Q: How does a small helical protein grip a surface where aromatic rings, which favor burial, sit beside acidic side chains and loop backbone that need polar partners? That is the problem at this site on a GNAT family acetyltransferase from Ruminococcus.

The target sequence is: MRKNPASEVYDIPQYTYFEFGNTFTGSYGKLSYKIIPGENFTVQIWHSRLCSELADIEEEQTYPMTEDGFHEMLRWLETKAPTGK

The starting minibinder, 88 residues long, is: DLAILEAVKGSEEFRELKAQLLDNLKQASSKEAKIRFVVKMLKRRVRIMPERTKIILAVLVSLEEEGKIEFSEEDRRDIMEIIEALEN

This is the structural model for those sequences.
Amino acid sequence: MRKNPASEVYDIPQYTYFEFGNTFTGSYGKLSYKIIPGENFTVQIWHSRLCSELADIEEEQTYPMTEDGFHEMLRWLETKAPTGK
Amino acid sequence: DLAILEAVKGSEEFRELKAQLLDNLKQASSKEAKIRFVVKMLKRRVRIMPERTKIILAVLVSLEEEGKIEFSEEDRRDIMEIIEALEN
């Protein structure tokens, strides 16, 4: 677990990490996710431990590349968390 | 360099962002690509987030002045547009 995650559910870096162009991939139980910065945030999810290149991406969403958009993306991703984890 | 950027160089946010960007640059496969990304992002957001753009631009200029990064010609053109937007 990182020292100061941006999410109460996921071990995701703070907004600045993505602001500097870094992509992040993580997991929570069987849920895998990838966050890609760019013109907008792109977040992808799938349910396997395969990397995103090998997995069938189940859902993809985009959000504005702003602090508000980042937190909106995190709220969406939190709705996807397995219950009972 | 510019007075608009000098005003933010004393802030704790400036110091924190500068340290973070330096650390990111040390780990980057291409410093040029990362700088290109950040400059383009600042250009897209200057009207929406002028104060944060100012601080991050000040960080970039500070690192260039120290010889730790270089700007491409494309970067320089975009930076001039960003500065003009900040002044309006």
């Amino acid at each position: 677990m990182r020292k100061n995650p941006a999410s109460e559910v996921y071990d995701i870096p703070q907004y600045t990490y993505f602001e500097f162009g870094n992509t992040f991939t993580g997991s929570y139980g069987k849920l895998s996710y990838k966050i890609i910065p760019g013109e907008n945030f792109t977040v992808q999810i799938w349910h396997s431990r395969l990397c995103s290149e090998l997995a069938d991406i189940e859902e993809e969403q985009t959000y504005p590349m702003t602090e508000d958009g980042f937190h909106e993306m995190l709220r969406w991703l939190e709705t996807k968390a397995p219950t009972g984890k | 360099d510019l007075a608009i950027l000098e005003a933010v160089k004393g802030s704790e946010e400036f110091r924190e962002l500068k340290a973070q960007l330096l650390d990111n640059l040390k780990q980057a496969s291409s410093k040029e690509a990362k700088i290109r990304f950040v400059v383009k992002m600042l250009k897209r957001r200057v009207r929406i987030m002028p104060e944060r753009t100012k601080i991050i631009l000040a960080v970039l200029v500070s690192l260039e002045e120290e010889g730790k990064i270089e700007f491409s010609e494309e970067d320089r053109r975009d930076i001039m547009e960003i500065i003009e937007a900040l002044e309006n």

A: It starts by setting its second, third and fourth helices against a short target helix, Tyr15 to Phe20, and the neighboring loops. All structures and binding outcomes here are computed predictions, not measurements. Each candidate makes one change to the best design so far and is compared with it.

Q: What does p.Leu17Tyr do in the binder's second helix?

A: It ranks lower, so leucine stays. Leu17 only grazes target Thr16 and Phe20, and with tyrosine the binder cannot be placed reliably. A larger, more polar side chain may fit poorly here, but there are no contacts to confirm that.

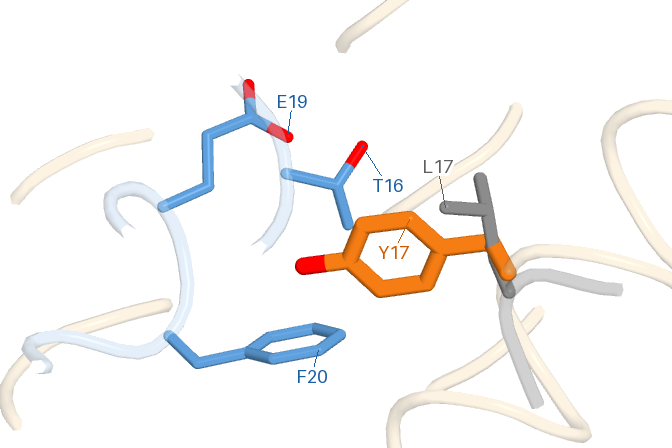
The p.Leu17Tyr change, with the old side chain gray, the new one orange, and target Thr16, Glu19 and Phe20 blue. These views use one predicted model apiece and draw its polar contacts as dashes; the discussion ignores those that don't recur across predictions.

Q: And p.Met41Tyr, in the third helix?

A: Predicted affinity increases greatly, and this becomes the best design so far. Methionine simply rests against target Glu19. Tyrosine keeps that contact, reaches target Met65, and hydrogen bonds to target Tyr15 and Glu19. A ring tipped with a hydroxyl probably suits this partly greasy, partly polar patch. Nearby, binder Arg45 trades its hydrogen bond to target Tyr15 and its packing on Glu19 for contact with Thr66, while binder Asn24 loses touch with target Phe20.

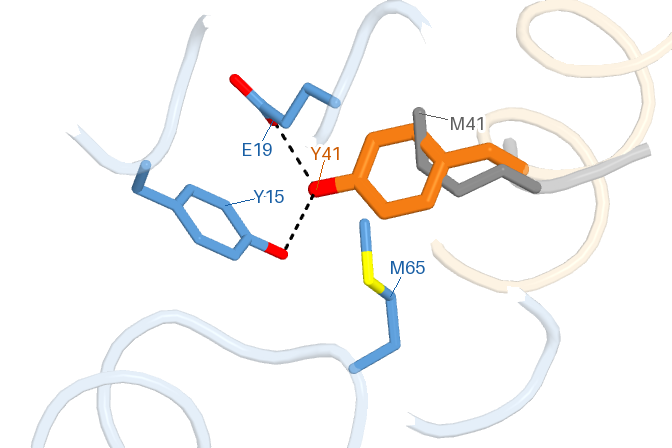
The p.Met41Tyr change beside target Tyr15, Glu19 and Met65.

Q: How does p.Ile56His fare in the fourth helix?

A: It is predicted to be very harmful and is dropped. Ile56 makes only marginal contact with target Glu19, and the histidine candidate has no dependable bound arrangement. So faint a contact does not explain the loss; perhaps isoleucine supports the binder's own hydrophobic packing.

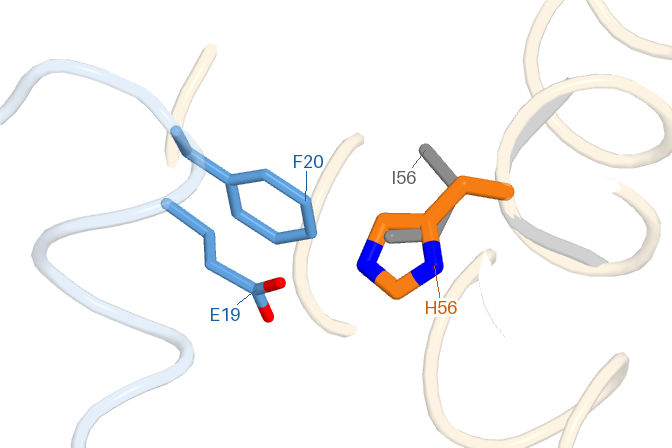
The p.Ile56His change laid onto the earlier design's pose, near target Glu19 and Phe20.

Q: What about p.Arg52His, on the same helix?

A: That candidate ranks far lower, and arginine remains. Arg52 lies against target Glu19, forms a salt bridge with it, and hydrogen bonds to target Thr16. Histidine still touches Glu19 and hydrogen bonds to it, but loses the salt bridge and the link to Thr16, probably because it is shorter and mostly uncharged.

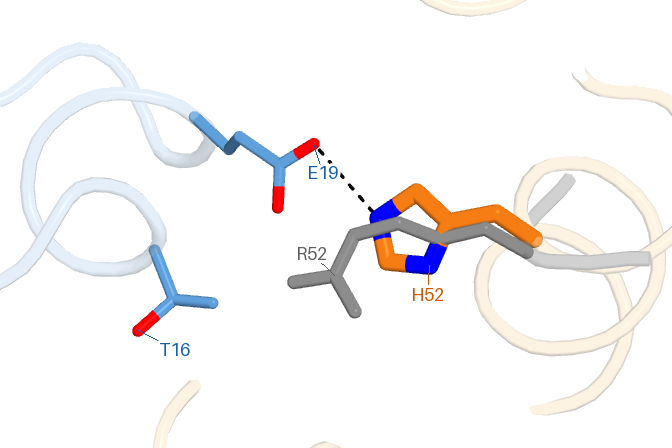
The p.Arg52His change with target Thr16 and Glu19.

Q: What happens with p.Phe37Gly, in the third helix?

A: Predicted affinity decreases sharply, so the change is discarded. Binder Phe37 spans target Phe20, Gly21, Pro37, Gly38 and Met65, whereas glycine yields no trustworthy complex. Glycines on the target leave backbone accessible to a flat ring, and removing the ring presumably uncovers that surface. Glycine may also weaken the binder's helix.

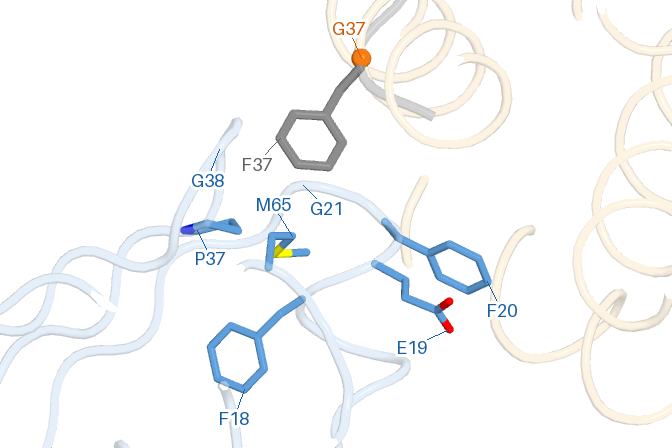
The p.Phe37Gly change overlaid on the earlier pose, with target residues including Phe20, Gly21 and Pro37.

Q: And p.Phe37Met?

A: It also ranks far lower and is set aside. The ring's contacts give way to an uncertain placement of the binder. Methionine is hydrophobic and comfortable in helices, which suggests that those properties cannot replace a broad, rigid face.

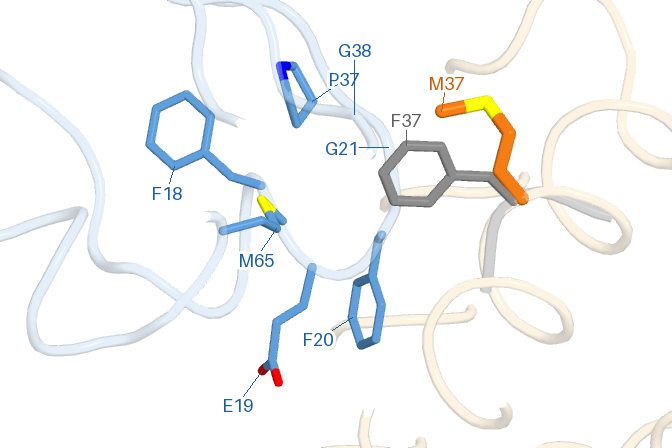
The p.Phe37Met change overlaid on the earlier pose, near target Phe20, Pro37 and Met65.

Q: Further along that helix, what does p.Arg44Thr do?

A: It is predicted to be strongly harmful, so Arg44 stays. Arginine hydrogen bonds to the backbone of target Gly38 and leans on Glu39. Threonine holds no lasting contact, apparently too short to reach that loop. Binder Arg45 switches from target Thr66 to a backbone hydrogen bond with Met65, without making up the loss.

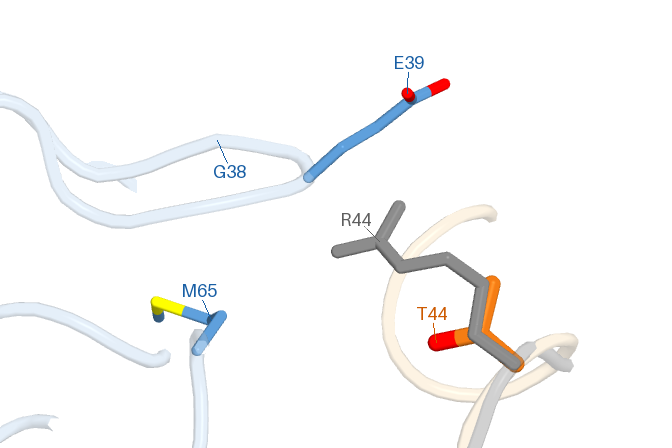
The p.Arg44Thr change with target Gly38, Glu39 and Met65.

Q: How does p.Phe37Val compare with the best design so far?

A: It ranks far below it and is not kept. No convincing bound structure emerges. Valine is probably too small to stretch from target Phe20 to the Pro37 loop as phenylalanine does, and its branching near the backbone is unfavorable in helices.

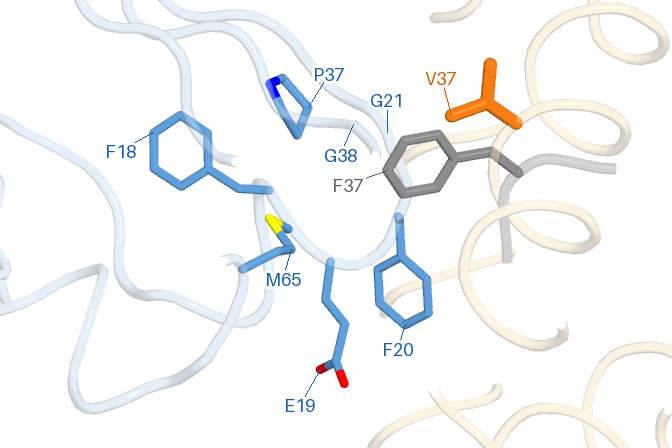
The p.Phe37Val change near target Phe20, Gly21, Pro37 and Gly38.

Q: What about the neighboring position, with p.Val38Tyr?

A: Predicted affinity decreases steeply, and valine is retained. Binder Val38 nestles against target Phe20, while the tyrosine candidate cannot be positioned with confidence. Crowding is a plausible cause, since tyrosine may claim space that the target's ring needs.

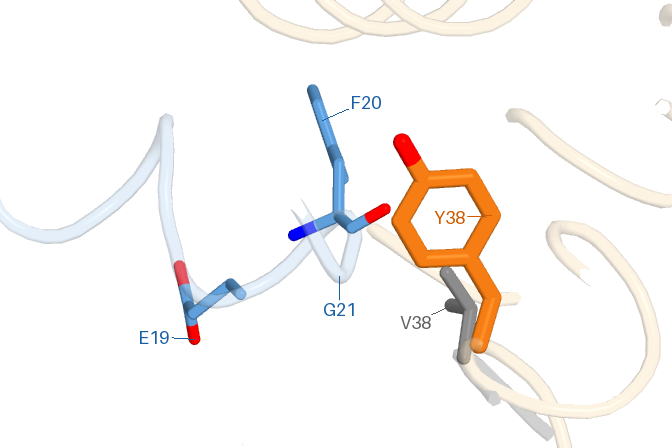
The p.Val38Tyr change laid onto the earlier pose, beside target Glu19, Phe20 and Gly21.

Q: What comes of p.Leu21Met, in the second helix?

A: It is predicted to be harmless but no real help, so Leu21 stays. Both side chains touch target Phe20, and binder Gln20 and Asn24 also meet that ring in this candidate. One medium-sized hydrophobic residue seems able to replace another here, and the added contacts bring no evident benefit.

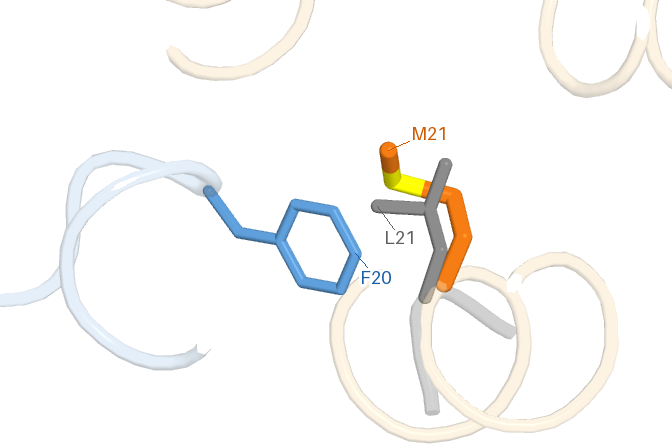
The p.Leu21Met change next to target Phe20.

Q: And p.Phe37Trp?

A: This candidate ranks lower and is passed over. Tryptophan keeps target Phe20, Gly21 and Pro37 and adds Glu19, but loses Gly38 and Met65. Elsewhere, binder Gln20 and Asn24 reach target Phe20, and binder Arg45 bonds to the target's Met65 backbone. An aromatic face seems to preserve much of the fit, though the larger ring sits differently.

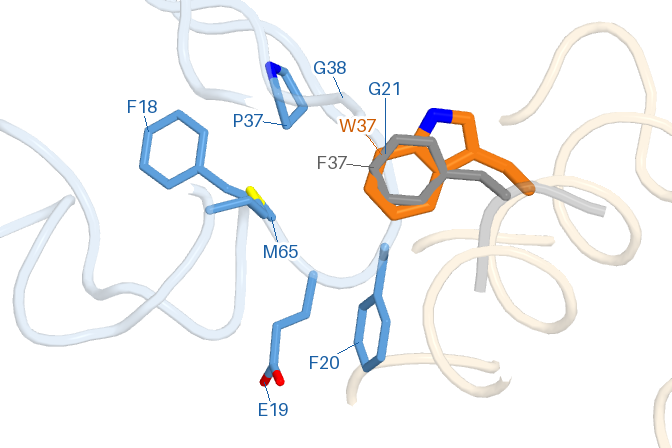
The p.Phe37Trp change among target residues including Glu19, Phe20, Gly21 and Pro37.

Q: What does p.Gln20Phe do in the second helix?

A: It is predicted to be helpful and joins Tyr41 in the best design so far. Glutamine only brushes target Thr16 and Phe20, whereas the new ring packs against both and against target Tyr17. Binder Leu17 and Ile56 now close on target Phe20 too. The gain probably comes from burying more of the target's aromatic surface.

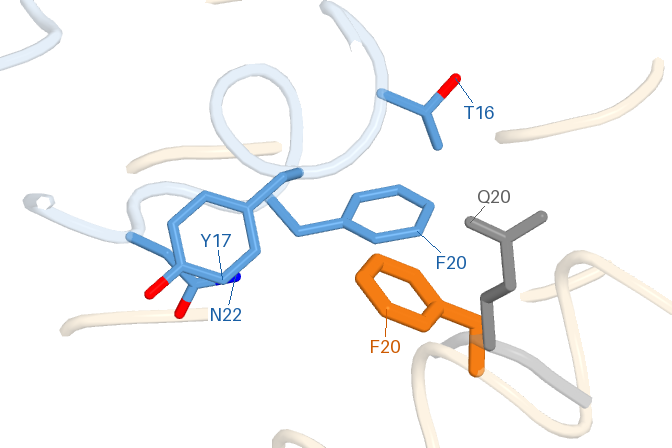
The p.Gln20Phe change with target Thr16, Tyr17, Phe20 and Asn22.

Q: How does p.Arg44Lys turn out?

A: It ranks much lower, leaving arginine in place. Lysine forms a salt bridge with target Glu39 but lacks arginine's hydrogen bond to the Gly38 backbone, and a new bond from binder Arg45 to the target's Met65 backbone does not compensate. Together with threonine, this suggests that the loop needs arginine's reach and hydrogen-bonding geometry beyond its positive charge.

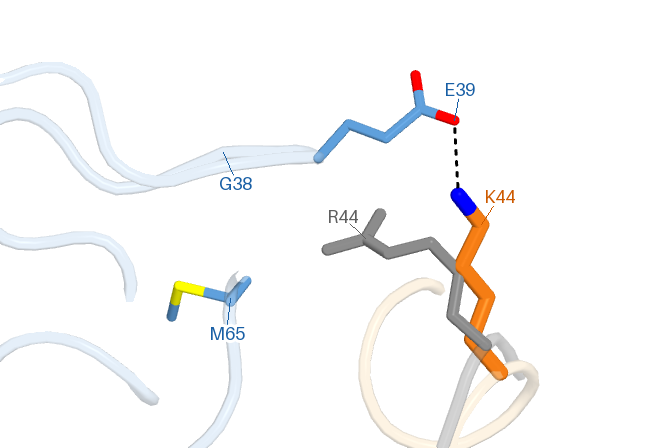
The p.Arg44Lys change beside target Gly38, Glu39 and Met65.

Q: What about p.Phe37Asp?

A: A large decrease in predicted affinity rules it out. Phenylalanine covers target Phe20, Gly21, Pro37 and Gly38 in this design, while aspartate leaves the binding mode unresolved. It probably both removes that packing and puts a negative charge against a largely nonpolar patch flanked by glutamates.

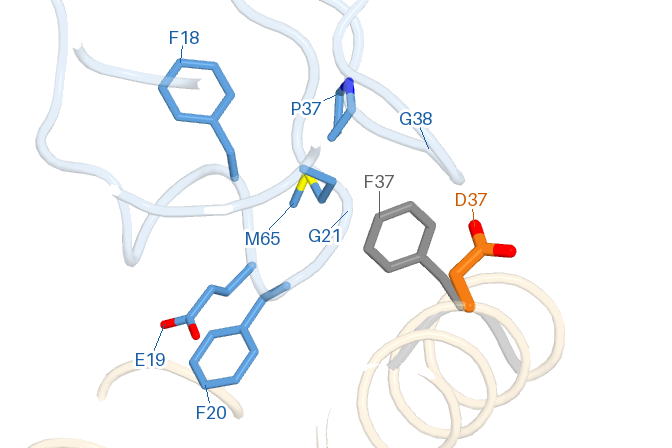
The p.Phe37Asp change overlaid on the earlier pose, near target Phe20, Gly21, Pro37 and Gly38.

Q: And p.Tyr41Leu?

A: Predicted affinity decreases, so tyrosine stays. Leucine still contacts target Glu19 and Met65 but cannot hydrogen bond to Tyr15 or Glu19. Binder Arg45 leaves target Thr66 to bond with Tyr15 and form a salt bridge with Glu19, which may soften the loss.

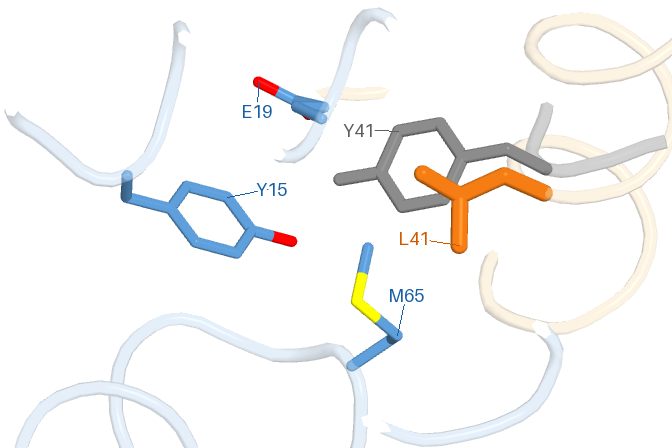
The p.Tyr41Leu change with target Tyr15, Glu19 and Met65.

Q: What happens with p.Phe20Leu on the binder?

A: It ranks lower, and phenylalanine is kept. Leucine holds target Thr16 and Phe20 but misses Tyr17, and binder Leu17 and Ile56 lose their packing against the target's Phe20. The larger, flat ring appears to cover this patch more fully.

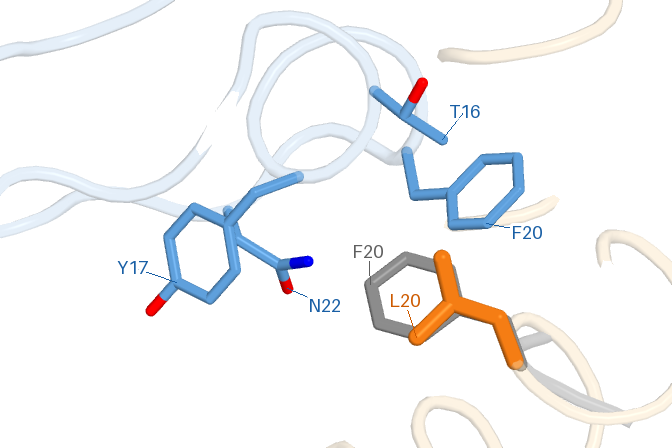
The binder's p.Phe20Leu change beside target Thr16, Tyr17, Phe20 and Asn22.

Q: How does p.Arg52Gln fare?

A: It is predicted to be very harmful and is not adopted. Glutamine only skims target Glu19, losing the salt bridge and the hydrogen bond to target Thr16, while binder Ile56 slips off target Phe20. As with histidine, the likely shortfall is in both length and charge.

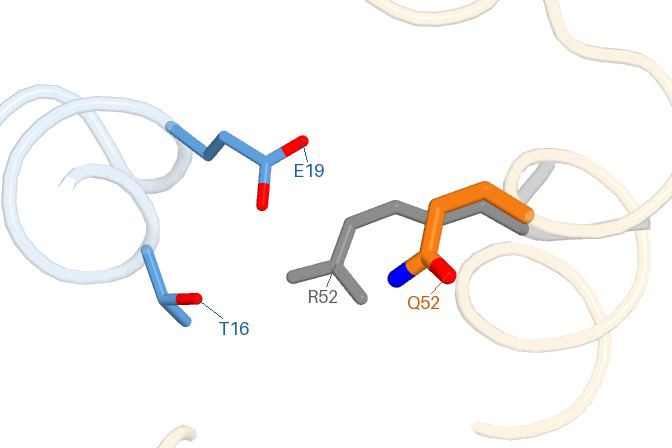
The p.Arg52Gln change near target Thr16 and Glu19.

Q: And p.Tyr41Ser?

A: It ranks far lower, so Tyr41 remains. Serine keeps none of tyrosine's steady contacts with target Tyr15, Glu19 and Met65. New contacts from binder Met49 to target Glu67 and binder Ile56 to target Glu19 do not rescue it. A hydroxyl seems of little use without a ring to carry it across the gap and supply packing.

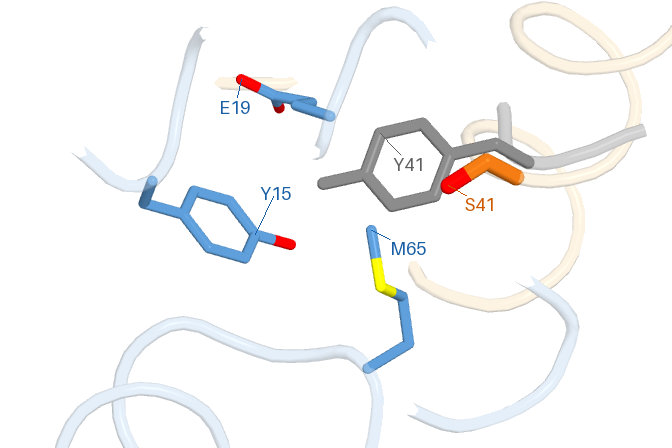
The p.Tyr41Ser change with target Tyr15, Glu19 and Met65.

Q: Which design is best overall?

A: The one carrying p.Met41Tyr and p.Gln20Phe, which ranks far above the start and has a confidently predicted interface.

Its sequence is: DLAILEAVKGSEEFRELKAFLLDNLKQASSKEAKIRFVVKYLKRRVRIMPERTKIILAVLVSLEEEGKIEFSEEDRRDIMEIIEALEN

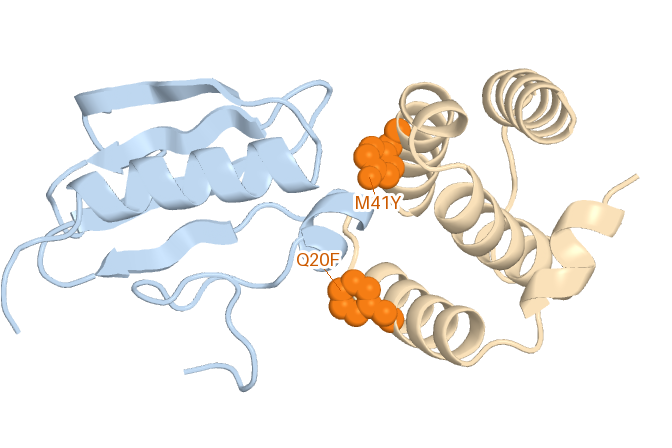
The whole final complex, with the target pale blue, the binder pale orange, and the changed side chains, binder Phe20 and Tyr41, as orange spheres.

Q: So what does this target want from a binder?

A: The predictions favor a hydrophobic cradle around target Phe20, built from binder Leu17, Phe20, Leu21, Phe37, Val38 and Ile56. Shape matters within it. Binder position 37 prefers phenylalanine to every alternative tried, with tryptophan the least damaging, and a ring at position 20 extends the packing to target Tyr17. Position 21 accepts leucine or methionine.

Around that cradle, they favor polar groups with enough reach: binder Tyr41 for target Tyr15 and Glu19, binder Arg52 for target Thr16 and Glu19, and binder Arg44 for the target's Gly38 backbone. Binder Asn24 and Lys34 also hydrogen bond to target Asn22, though no candidate tests their importance.

They disfavor tyrosine at binder position 17 or 38, histidine at 56, a nonaromatic residue at 37, a smaller side chain at 41, and shorter substitutes for Arg44 or Arg52, including a lysine at 44 that preserves the charge.